User: The target is the H-type lectin domain-containing protein of Terfezia boudieri.

Target sequence: MSTGQEFSLSLKVDSGTWSTENVRDGHPVGKTEGRILFSQKFTSVPTVIVSLTSADVSKEFNFRLKVFASHVNLEGFTVHANSWADTKIHSCGVSWLAIGH

Starting antibody Fv, numbered sequentially along each chain: VH: EVQLVESGPALVKPTQTLTLTCSFSGFSYLFYSLRVSWIRQPPGKALEWLALIHTPFGEDYITYSSSLKTRLTISKDTSKSQVVLTMTNMDPVDTATYYCARTRFFNNPNNIYFDLWGRGTLVTVSS VL: QPVLTQPPSASGTPGQRVTISCSGSSSNFGGRFVSWYQQVPGTAPKLLIYGNILRASGVPDRFSGSKSATSASLAISGLQSEDEADYYCAANPDSSIPSVVFGGGTKLTVL

Predicted structure:
């Protein structure tokens, strides 16, 4: 029933960037992913937001791109930059933000 | 299949300007977005990072070693798929193997590492 | 200039586990990411570890990295004769710009 002591419930924030050029060898690839490690360790699985910050796209095909995070745990997550159909994304960059405890 | 090759003179006299070229294969259409560093190693000594160039989307981001920045210029020659390093006022202490390397980053662009290296080119500075 | 300090040499016998240390003198070393390189004499360096703990493609899992607030370590388990090489750590000395400094290197001898 009683907790006894005041707890600090301060949020932890970690952030960074990533680019498809960190994993590709100079060709568009429909699925691209990489592993991100947090610079600090969370005590519960954080919420991760991935935001597109740049894209170099072919003028010859429709633009189709999804950036997202998966496999989020206490130490990191997998970042994705995926295109589909005949879309050619030469490169893209993202910023990411992790918020948790 | 992806390779970096350094080229330049094997011998340079003191006070001359050194020009080194890093040529790429397997990086056709993304050349200008590639991050490239130059690193040198004097015989029997440790590695020393010299410079970085990254020109994503037509904008140059260049960093030099603080101790050598007045002597260094790095650039890309997009017509030849090459990165060029120039180092002025060469001295016998600059004798080293010079490497170019593909530069990647971890977590943010300031945390760099080198995942693909050229074979290196030995530059000897003597009169 | 910030310095990464490595022991100049290390040795072990085949099958043994060897650890090579990399110590930073800066108070903010704990927030930095370290990479490790292997250099067989006469050849270019090869990336082993980046991001403190991540193995580069093709690097056997007997190579592992670790990081604390004041040091980083490369561990080689199941030591083999081909592991005889020079080993370098590297990290960014200044978090505000993209730059890197290498440690002085450790010569590993397999006895």
């Amino acid at each position: 029933m009683s907790t006894g002591q005041e707890f600090s419930l301060s949020l932890k924030v970690d952030s960074g960037t990533w680019s498809t050029e960190n994993v590709r060898d100079g060709h568009p690839v429909g699925k691209t992913e990489g592993r991100i490690l947090f610079s600090q360790k969370f005590t519960s699985v954080p919420t991760v937001i991935v935001s597109l910050t740049s894209a170099d796209v072919s003028k010859e095909f429709n633009f189709r791109l999804k950036v997202f995070a998966s496999h989020v745990n206490l130490e990191g997550f997998t970042v994705h930059a995926n295109s589909w159909a005949d879309t050619k994304i030469h490169s893209c960059g993202v910023s990411w933000l992790a918020i948790g405890h | 299949e992806v390779q970096l090759v350094e080229s330049g003179p094997a011998l340079v006299k003191p006070t001359q300007t050194l020009t080194l070229t890093c040529s790429f294969s397997g990086f056709s259409y993304l050349f200008y977005s590639l991050r490239v560093s130059w690193i040198r190693q004097p015989p029997g000594k440790a590695l020393e990072w010299l410079a970085l160039i990254h020109t994503p989307f037509g904008e140059d981001y260049i960093t030099y070693s603080s101790s050598l920045k007045t002597r260094l210029t790095i650039s890309k020659d997009t017509s030849k798929s090459q990165v060029v390093l120039t180092m002025t006022n060469m001295d016998p202490v600059d004798t080293a193997t010079y490497y170019c390397a593909r530069t990647r980053f971890f977590n943010n662009p300031n945390n760099i590492y080198f995942d693909l290296w050229g074979r290196g080119t030995l530059v000897t500075v003597s009169s | 200039q910030p310095v990464l300090t490595q022991p100049p040499s290390a040795s072990g016998t085949p099958g043994q586990r060897v650890t090579i240390s990399c110590s930073g003198s800066s108070s903010n070393f704990g927030g930095r990411f370290v990479s490790w390189y292997q250099q067989v004499p006469g050849t270019a360096p090869k990336l082993l570890i980046y991001g403190n703990i991540l193995r580069a493609s093709g690097v056997p899992d007997r190579f592992s990295g670790s990081k604390s607030a004041t040091s980083a370590s490369l561990a080689i388990s199941g030591l083999q004769s081909e592991d005889e090489a020079d080993y370098y750590c590297a990290a960014n000395p200044d978090s505000s710009i993209p730059s890197v400094v290498f440690g002085g290197g450790t010569k590993l001898t397999v006895l």

Model: Every structure and change in binding described here is predicted rather than measured.

User: Should heavy-chain F27M, S33K and R102Y be avoided?

Model: As a set, yes; predicted binding drops sharply. F27 and S33 only graze the target, but CDR-H3's R102 forms a salt bridge with target D25, which tyrosine cannot replace. That may contribute, though no reliable pose emerges.

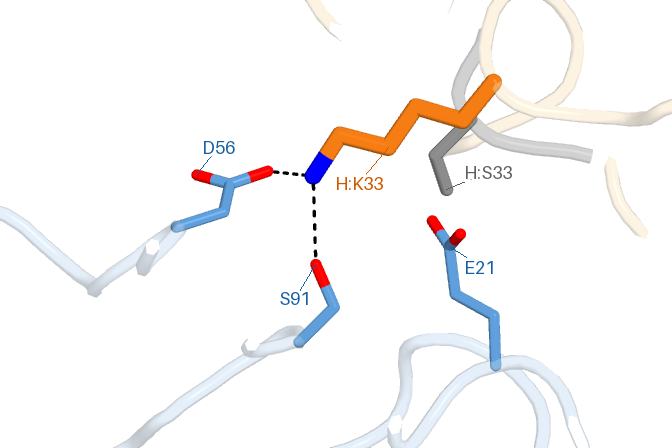
Heavy-chain S33K near target E21, D56 and S91, with old side chain gray, new orange and target blue. Each close-up shows one of several predicted models, with close polar atoms joined by dashes; the description keeps to bonds found in a majority of the models.

User: Briefly: heavy-chain S33L and R104P with light-chain L54T, and binding?

Model: They greatly impair it in the model, leaving the pose uncertain. R104 hydrogen-bonds to the backbone of target N22 and R24 and pairs with D25. Proline can do neither, and threonine offers target L37 less hydrophobic surface than L54.

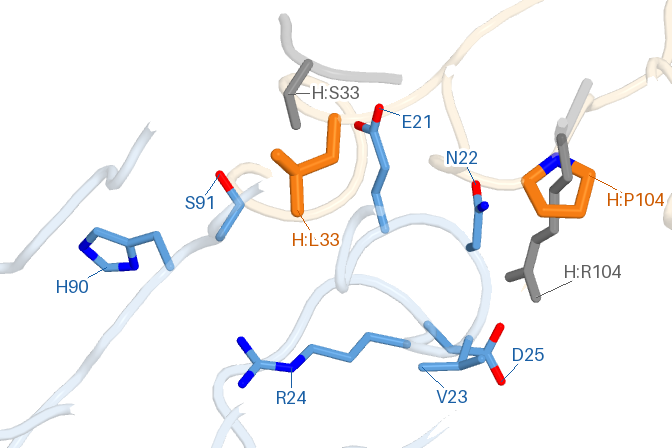
Heavy-chain R104P and S33L, overlaid on the earlier pose, with target E21 through D25.

User: With heavy-chain H54L, F105M and N107L plus light-chain L54W, is the complex more or less stable?

Model: Much less stable, by prediction. In the template, F105 lies against target T17, W18, S19 and N22, while N107 bonds backbone to backbone with T17. Disturbing this stretch of CDR-H3 may be costly, but no dependable pose shows how.

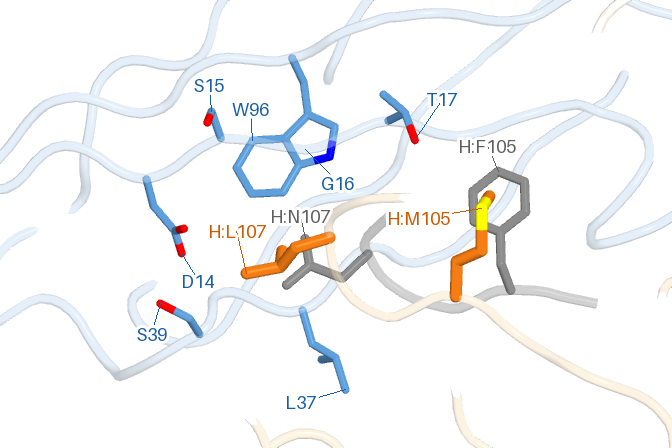
Heavy-chain N107L and F105M near target T17, L37 and W96.

User: Are heavy-chain L30P and F106I with light-chain G31R and V100A likely to be harmful?

Model: No, they are predicted to help, and this design becomes the template. The contacts don't explain why. P30 and I106 touch more lightly than their predecessors, R31 grazes target S39, and A100 makes no steady contact. Heavy-chain F27 gains packing on target G26, but heavy-chain R104 loses its salt bridge.

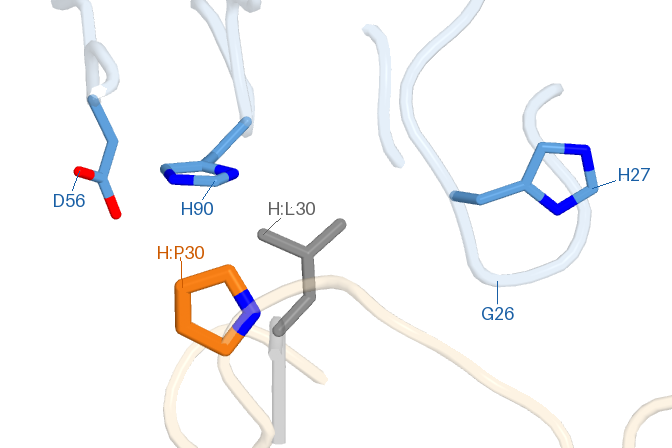
Heavy-chain L30P with target G26, H27, D56 and H90.

User: Should heavy-chain F105E, N108Q and P109E with light-chain F29I be avoided?

Model: Together, yes; modelled binding falls steeply. E105 keeps the backbone bond to target N22 but loses the ring's packing on T17, W18 and N22, suggesting a charge suits this surface poorly. Q108's new bond to target S15 doesn't rescue the design.

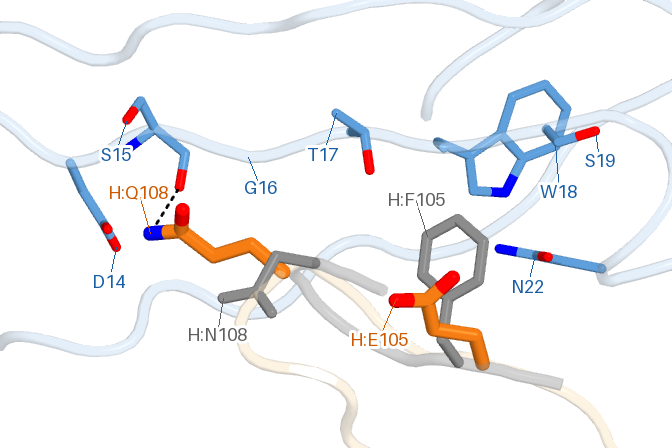
Heavy-chain F105E and N108Q beside target S15, T17, W18 and N22.

User: What do heavy-chain Y29G, R35K and N108Q with light-chain S96N do to binding?

Model: They are predicted to impair it severely. Without Y29's ring, CDR-H1 packs less on target G26 and H27, and heavy-chain S28 loses its backbone bond. Flexible glycine may loosen the loop, outweighing K35's new salt bridge with target E21.

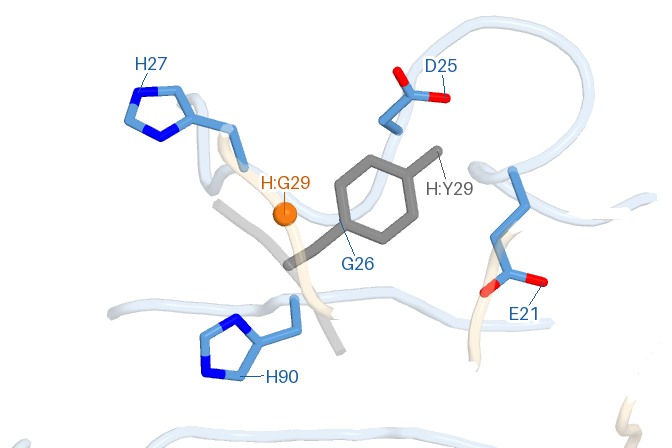
Heavy-chain Y29G near target G26, H27 and H90.

User: Would heavy-chain L34A and V36A with light-chain I53R make the complex more or less stable?

Model: More stable in the model, so all three enter the template. In CDR-L2, I53 only skims target L37 and E75, whereas positively charged R53 forms a salt bridge with E75. Heavy-chain N107 also gains a hydrogen bond to target S39. The bridge plausibly helps, though the alanines could act indirectly, without touching the target.

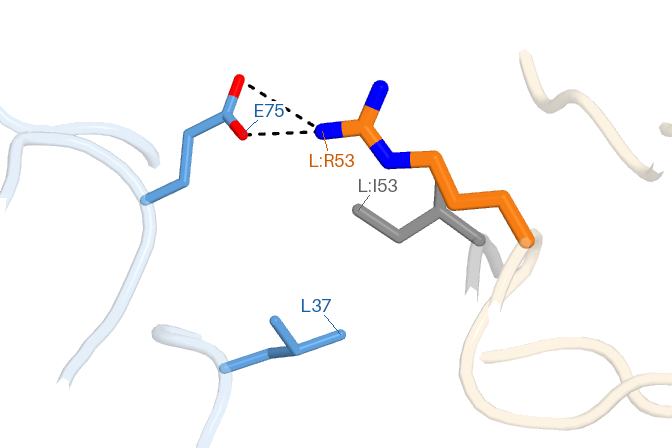
Light-chain I53R with target L37 and E75.

User: Is heavy-chain F57E with light-chain R31K and F33A likely to hurt?

Model: Yes, the expected loss is large. CDR-H2's F57 rests on target S54 and CDR-L1's F33 on L37; glutamate barely keeps the first contact, and alanine loses the second. Heavy-chain I106 leaves L37 too, so lost hydrophobic packing is a likely cause.

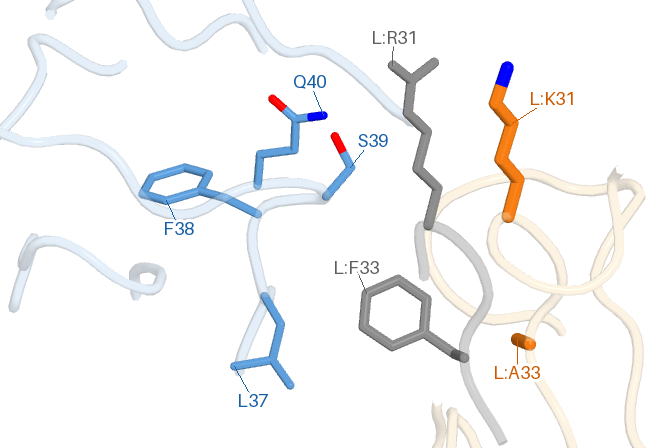
Light-chain F33A and R31K near target L37 and Q40.

User: Should I avoid heavy-chain Y29R, I106V and Y113G with light-chain R53F?

Model: In combination, yes; predicted binding plunges, with no trustworthy pose. The template's Y29 hydrogen-bonds to target E21 and packs on G26, P28 and H90, a fit arginine may not reproduce. F53 also lacks the charge to pair with target E75.

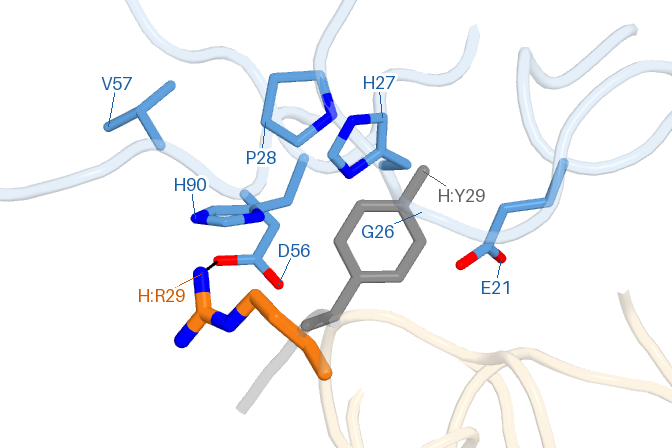
Heavy-chain Y29R near target E21, G26, P28 and H90.

User: Briefly: heavy-chain F31L and Y32N with light-chain G51S?

Model: Computed binding is far weaker. Y32 packs on target E21 and G26, while N32 and L31 make no steady contact, perhaps being too small. Heavy-chain F105 also slips off target T17 and W18.

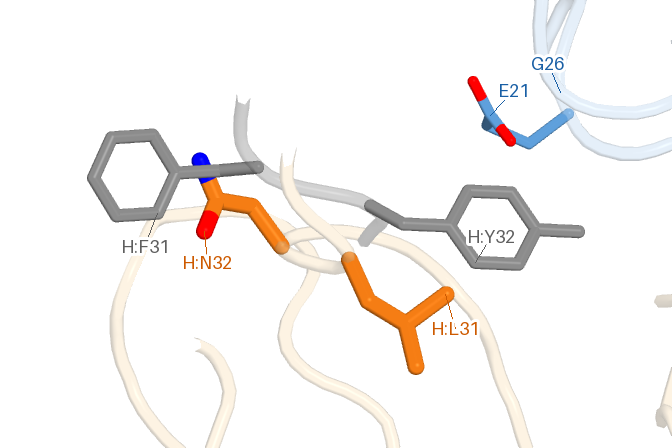
Heavy-chain Y32N and F31L with target E21 and G26.

User: If heavy-chain P56Q and N111I and light-chain R31G go in, how stable is the complex?

Model: Less stable, the model suggests. Direct changes are small: Q56 brushes target T17, and G31 loses arginine's faint touch on Q40. The cost may be indirect, since heavy-chain Y32 leaves target G26 and heavy-chain N107 loses its bond to S39.

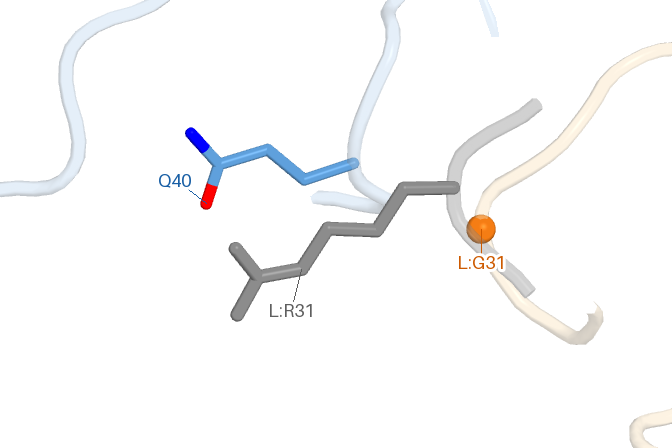
Light-chain R31G beside target Q40.

User: Are heavy-chain S28A, Y32F and Y113K likely to be harmful?

Model: Yes, very, by prediction. A28 lacks the hydroxyl to bond with target H27, and its backbone bond shifts from G26 to D25. F32 loses its packing despite keeping a ring, and heavy-chain Y29 releases target E21. Both removed CDR-H1 hydroxyls may help seat the loop.

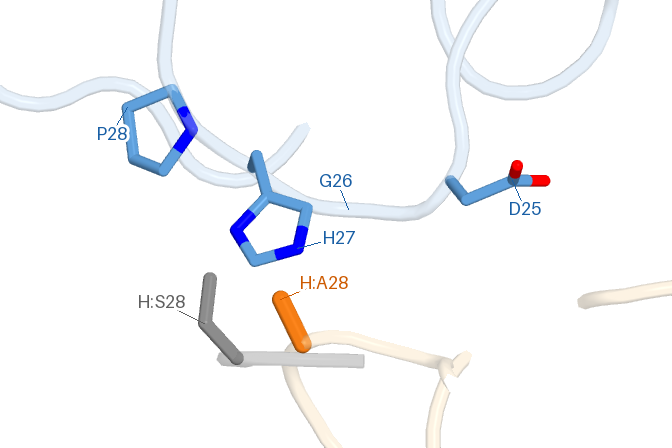
Heavy-chain S28A along target D25, G26, H27 and P28.

User: Should heavy-chain S28V and F57Y with light-chain R31N be avoided?

Model: As a group, yes; modelled binding drops. Y57 still packs on target S54, but V28 rests on H27 without either of serine's hydrogen bonds. Heavy-chain Y29 again releases target E21, supporting a role for serine in positioning CDR-H1.

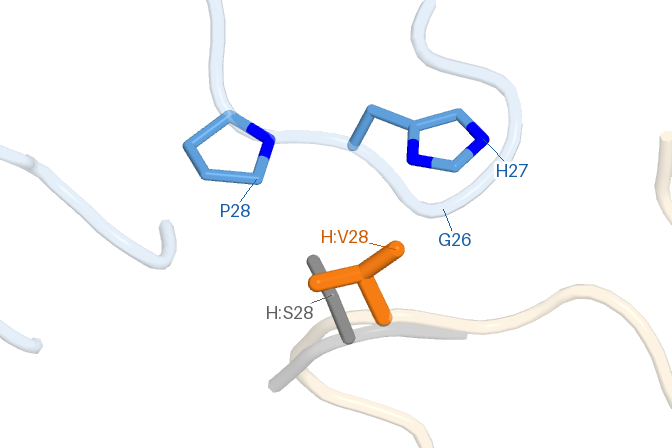
Heavy-chain S28V with target G26, H27 and P28.

User: How do heavy-chain G26S, F27T and S33R with light-chain R53L affect binding?

Model: They impair it heavily in the prediction. R33 gains salt bridges with target E21 and D56, but heavy-chain positions 26 to 28 lose bonds and packing at target G26 and H27. L53 trades the E75 bridge for packing on target L37. The new pairings apparently cannot cover these losses.

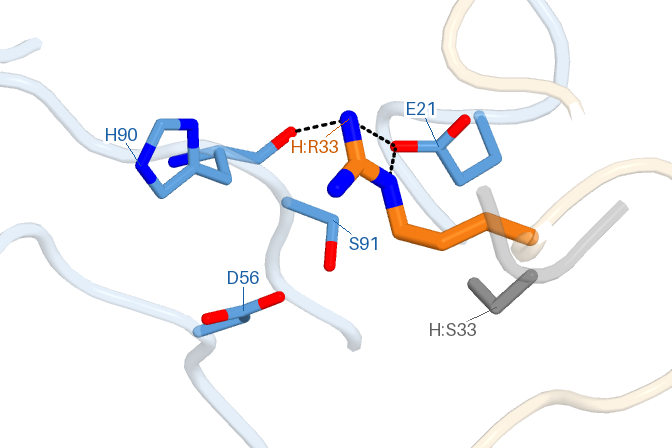
Heavy-chain S33R among target E21, D56, H90 and S91.

User: Do heavy-chain H54Y, N108Q and P109R with light-chain A100L raise or lower stability?

Model: They lower predicted stability greatly. Y54 and L100 make no steady contact, Q108 loses asparagine's light touch, and R109 merely grazes target G16. Heavy-chain F105 comes off target T17 and W18, so N108 and P109 may shape CDR-H3 for that packing.

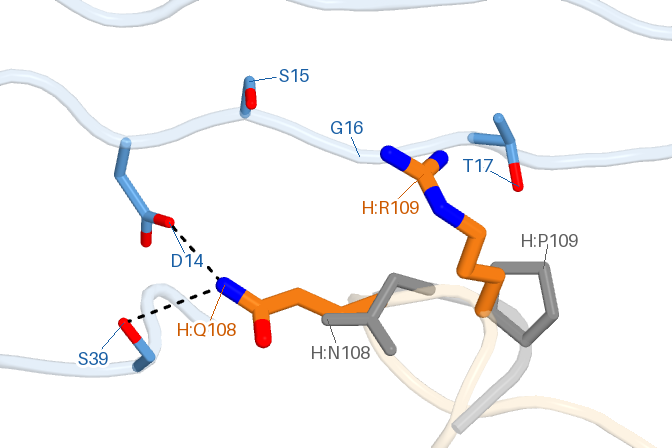
Heavy-chain N108Q and P109R near target G16 and T17.

User: Are heavy-chain S28V, F57N, R104F and N107V likely to do harm?

Model: Yes, computed binding falls drastically, and the pose is unresolved. In the template, R104 bonds to the backbone of target E21, N22 and R24, and N107's side chain bonds to L37's backbone and S39. Nonpolar replacements cannot supply these bonds, though no single swap can be blamed.

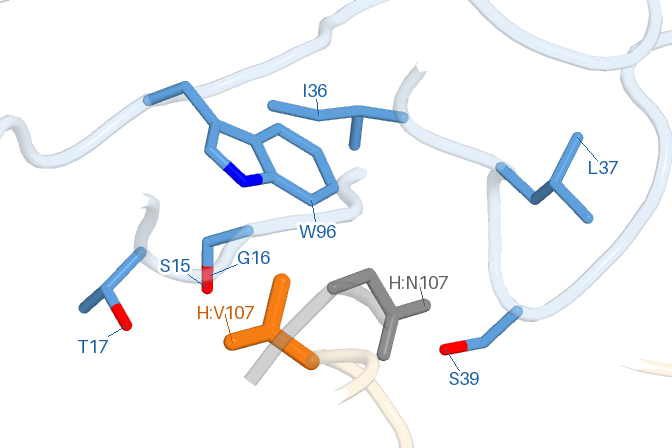
Heavy-chain N107V, overlaid on the earlier pose, near target T17, L37, S39 and W96.

User: Which design is best overall, and what does this target want?

Model: The best carries heavy-chain L30P, L34A, V36A and F106I with light-chain G31R, I53R and V100A. Its predicted binding is far better than the start's, with moderate confidence in the interface.

Its sequence: VH: EVQLVESGPALVKPTQTLTLTCSFSGFSYPFYSARASWIRQPPGKALEWLALIHTPFGEDYITYSSSLKTRLTISKDTSKSQVVLTMTNMDPVDTATYYCARTRFINNPNNIYFDLWGRGTLVTVSS VL: QPVLTQPPSASGTPGQRVTISCSGSSSNFGRRFVSWYQQVPGTAPKLLIYGNRLRASGVPDRFSGSKSATSASLAISGLQSEDEADYYCAANPDSSIPSAVFGGGTKLTVL

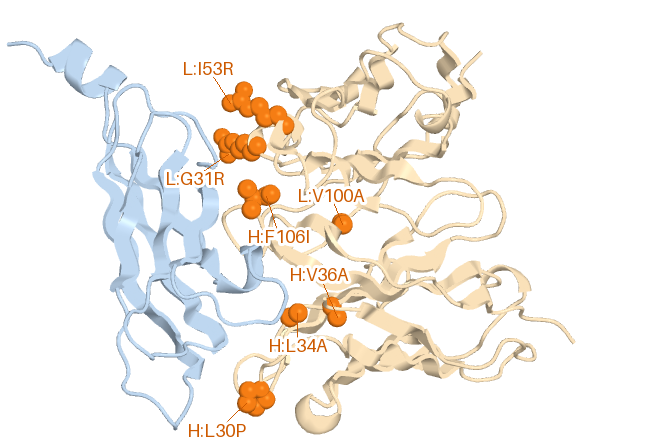
The whole final complex, target pale blue and binder pale orange, with changed side chains as orange spheres.

Because the swaps come in groups, each position's role is inferred. In CDR-H3, the predictions favor R102 against target D25, R104 bonding to the backbone around N22, aromatic F105 on T17 and W18, and polar N107 beside S39 and W96. In CDR-H1, they favor small, polar S28 at target H27 and tyrosines at 29 and 32 around E21 and G26.

They also favor a ring at heavy-chain 57 on target S54, hydrophobic heavy-chain I106 and light-chain F33 and L54 around L37, and positive light-chain R53 facing E75. They disfavor shrinking or charging the packing aromatics, stripping out hydrogen-bonding side chains, and gaining salt bridges at the expense of the loops' existing fit.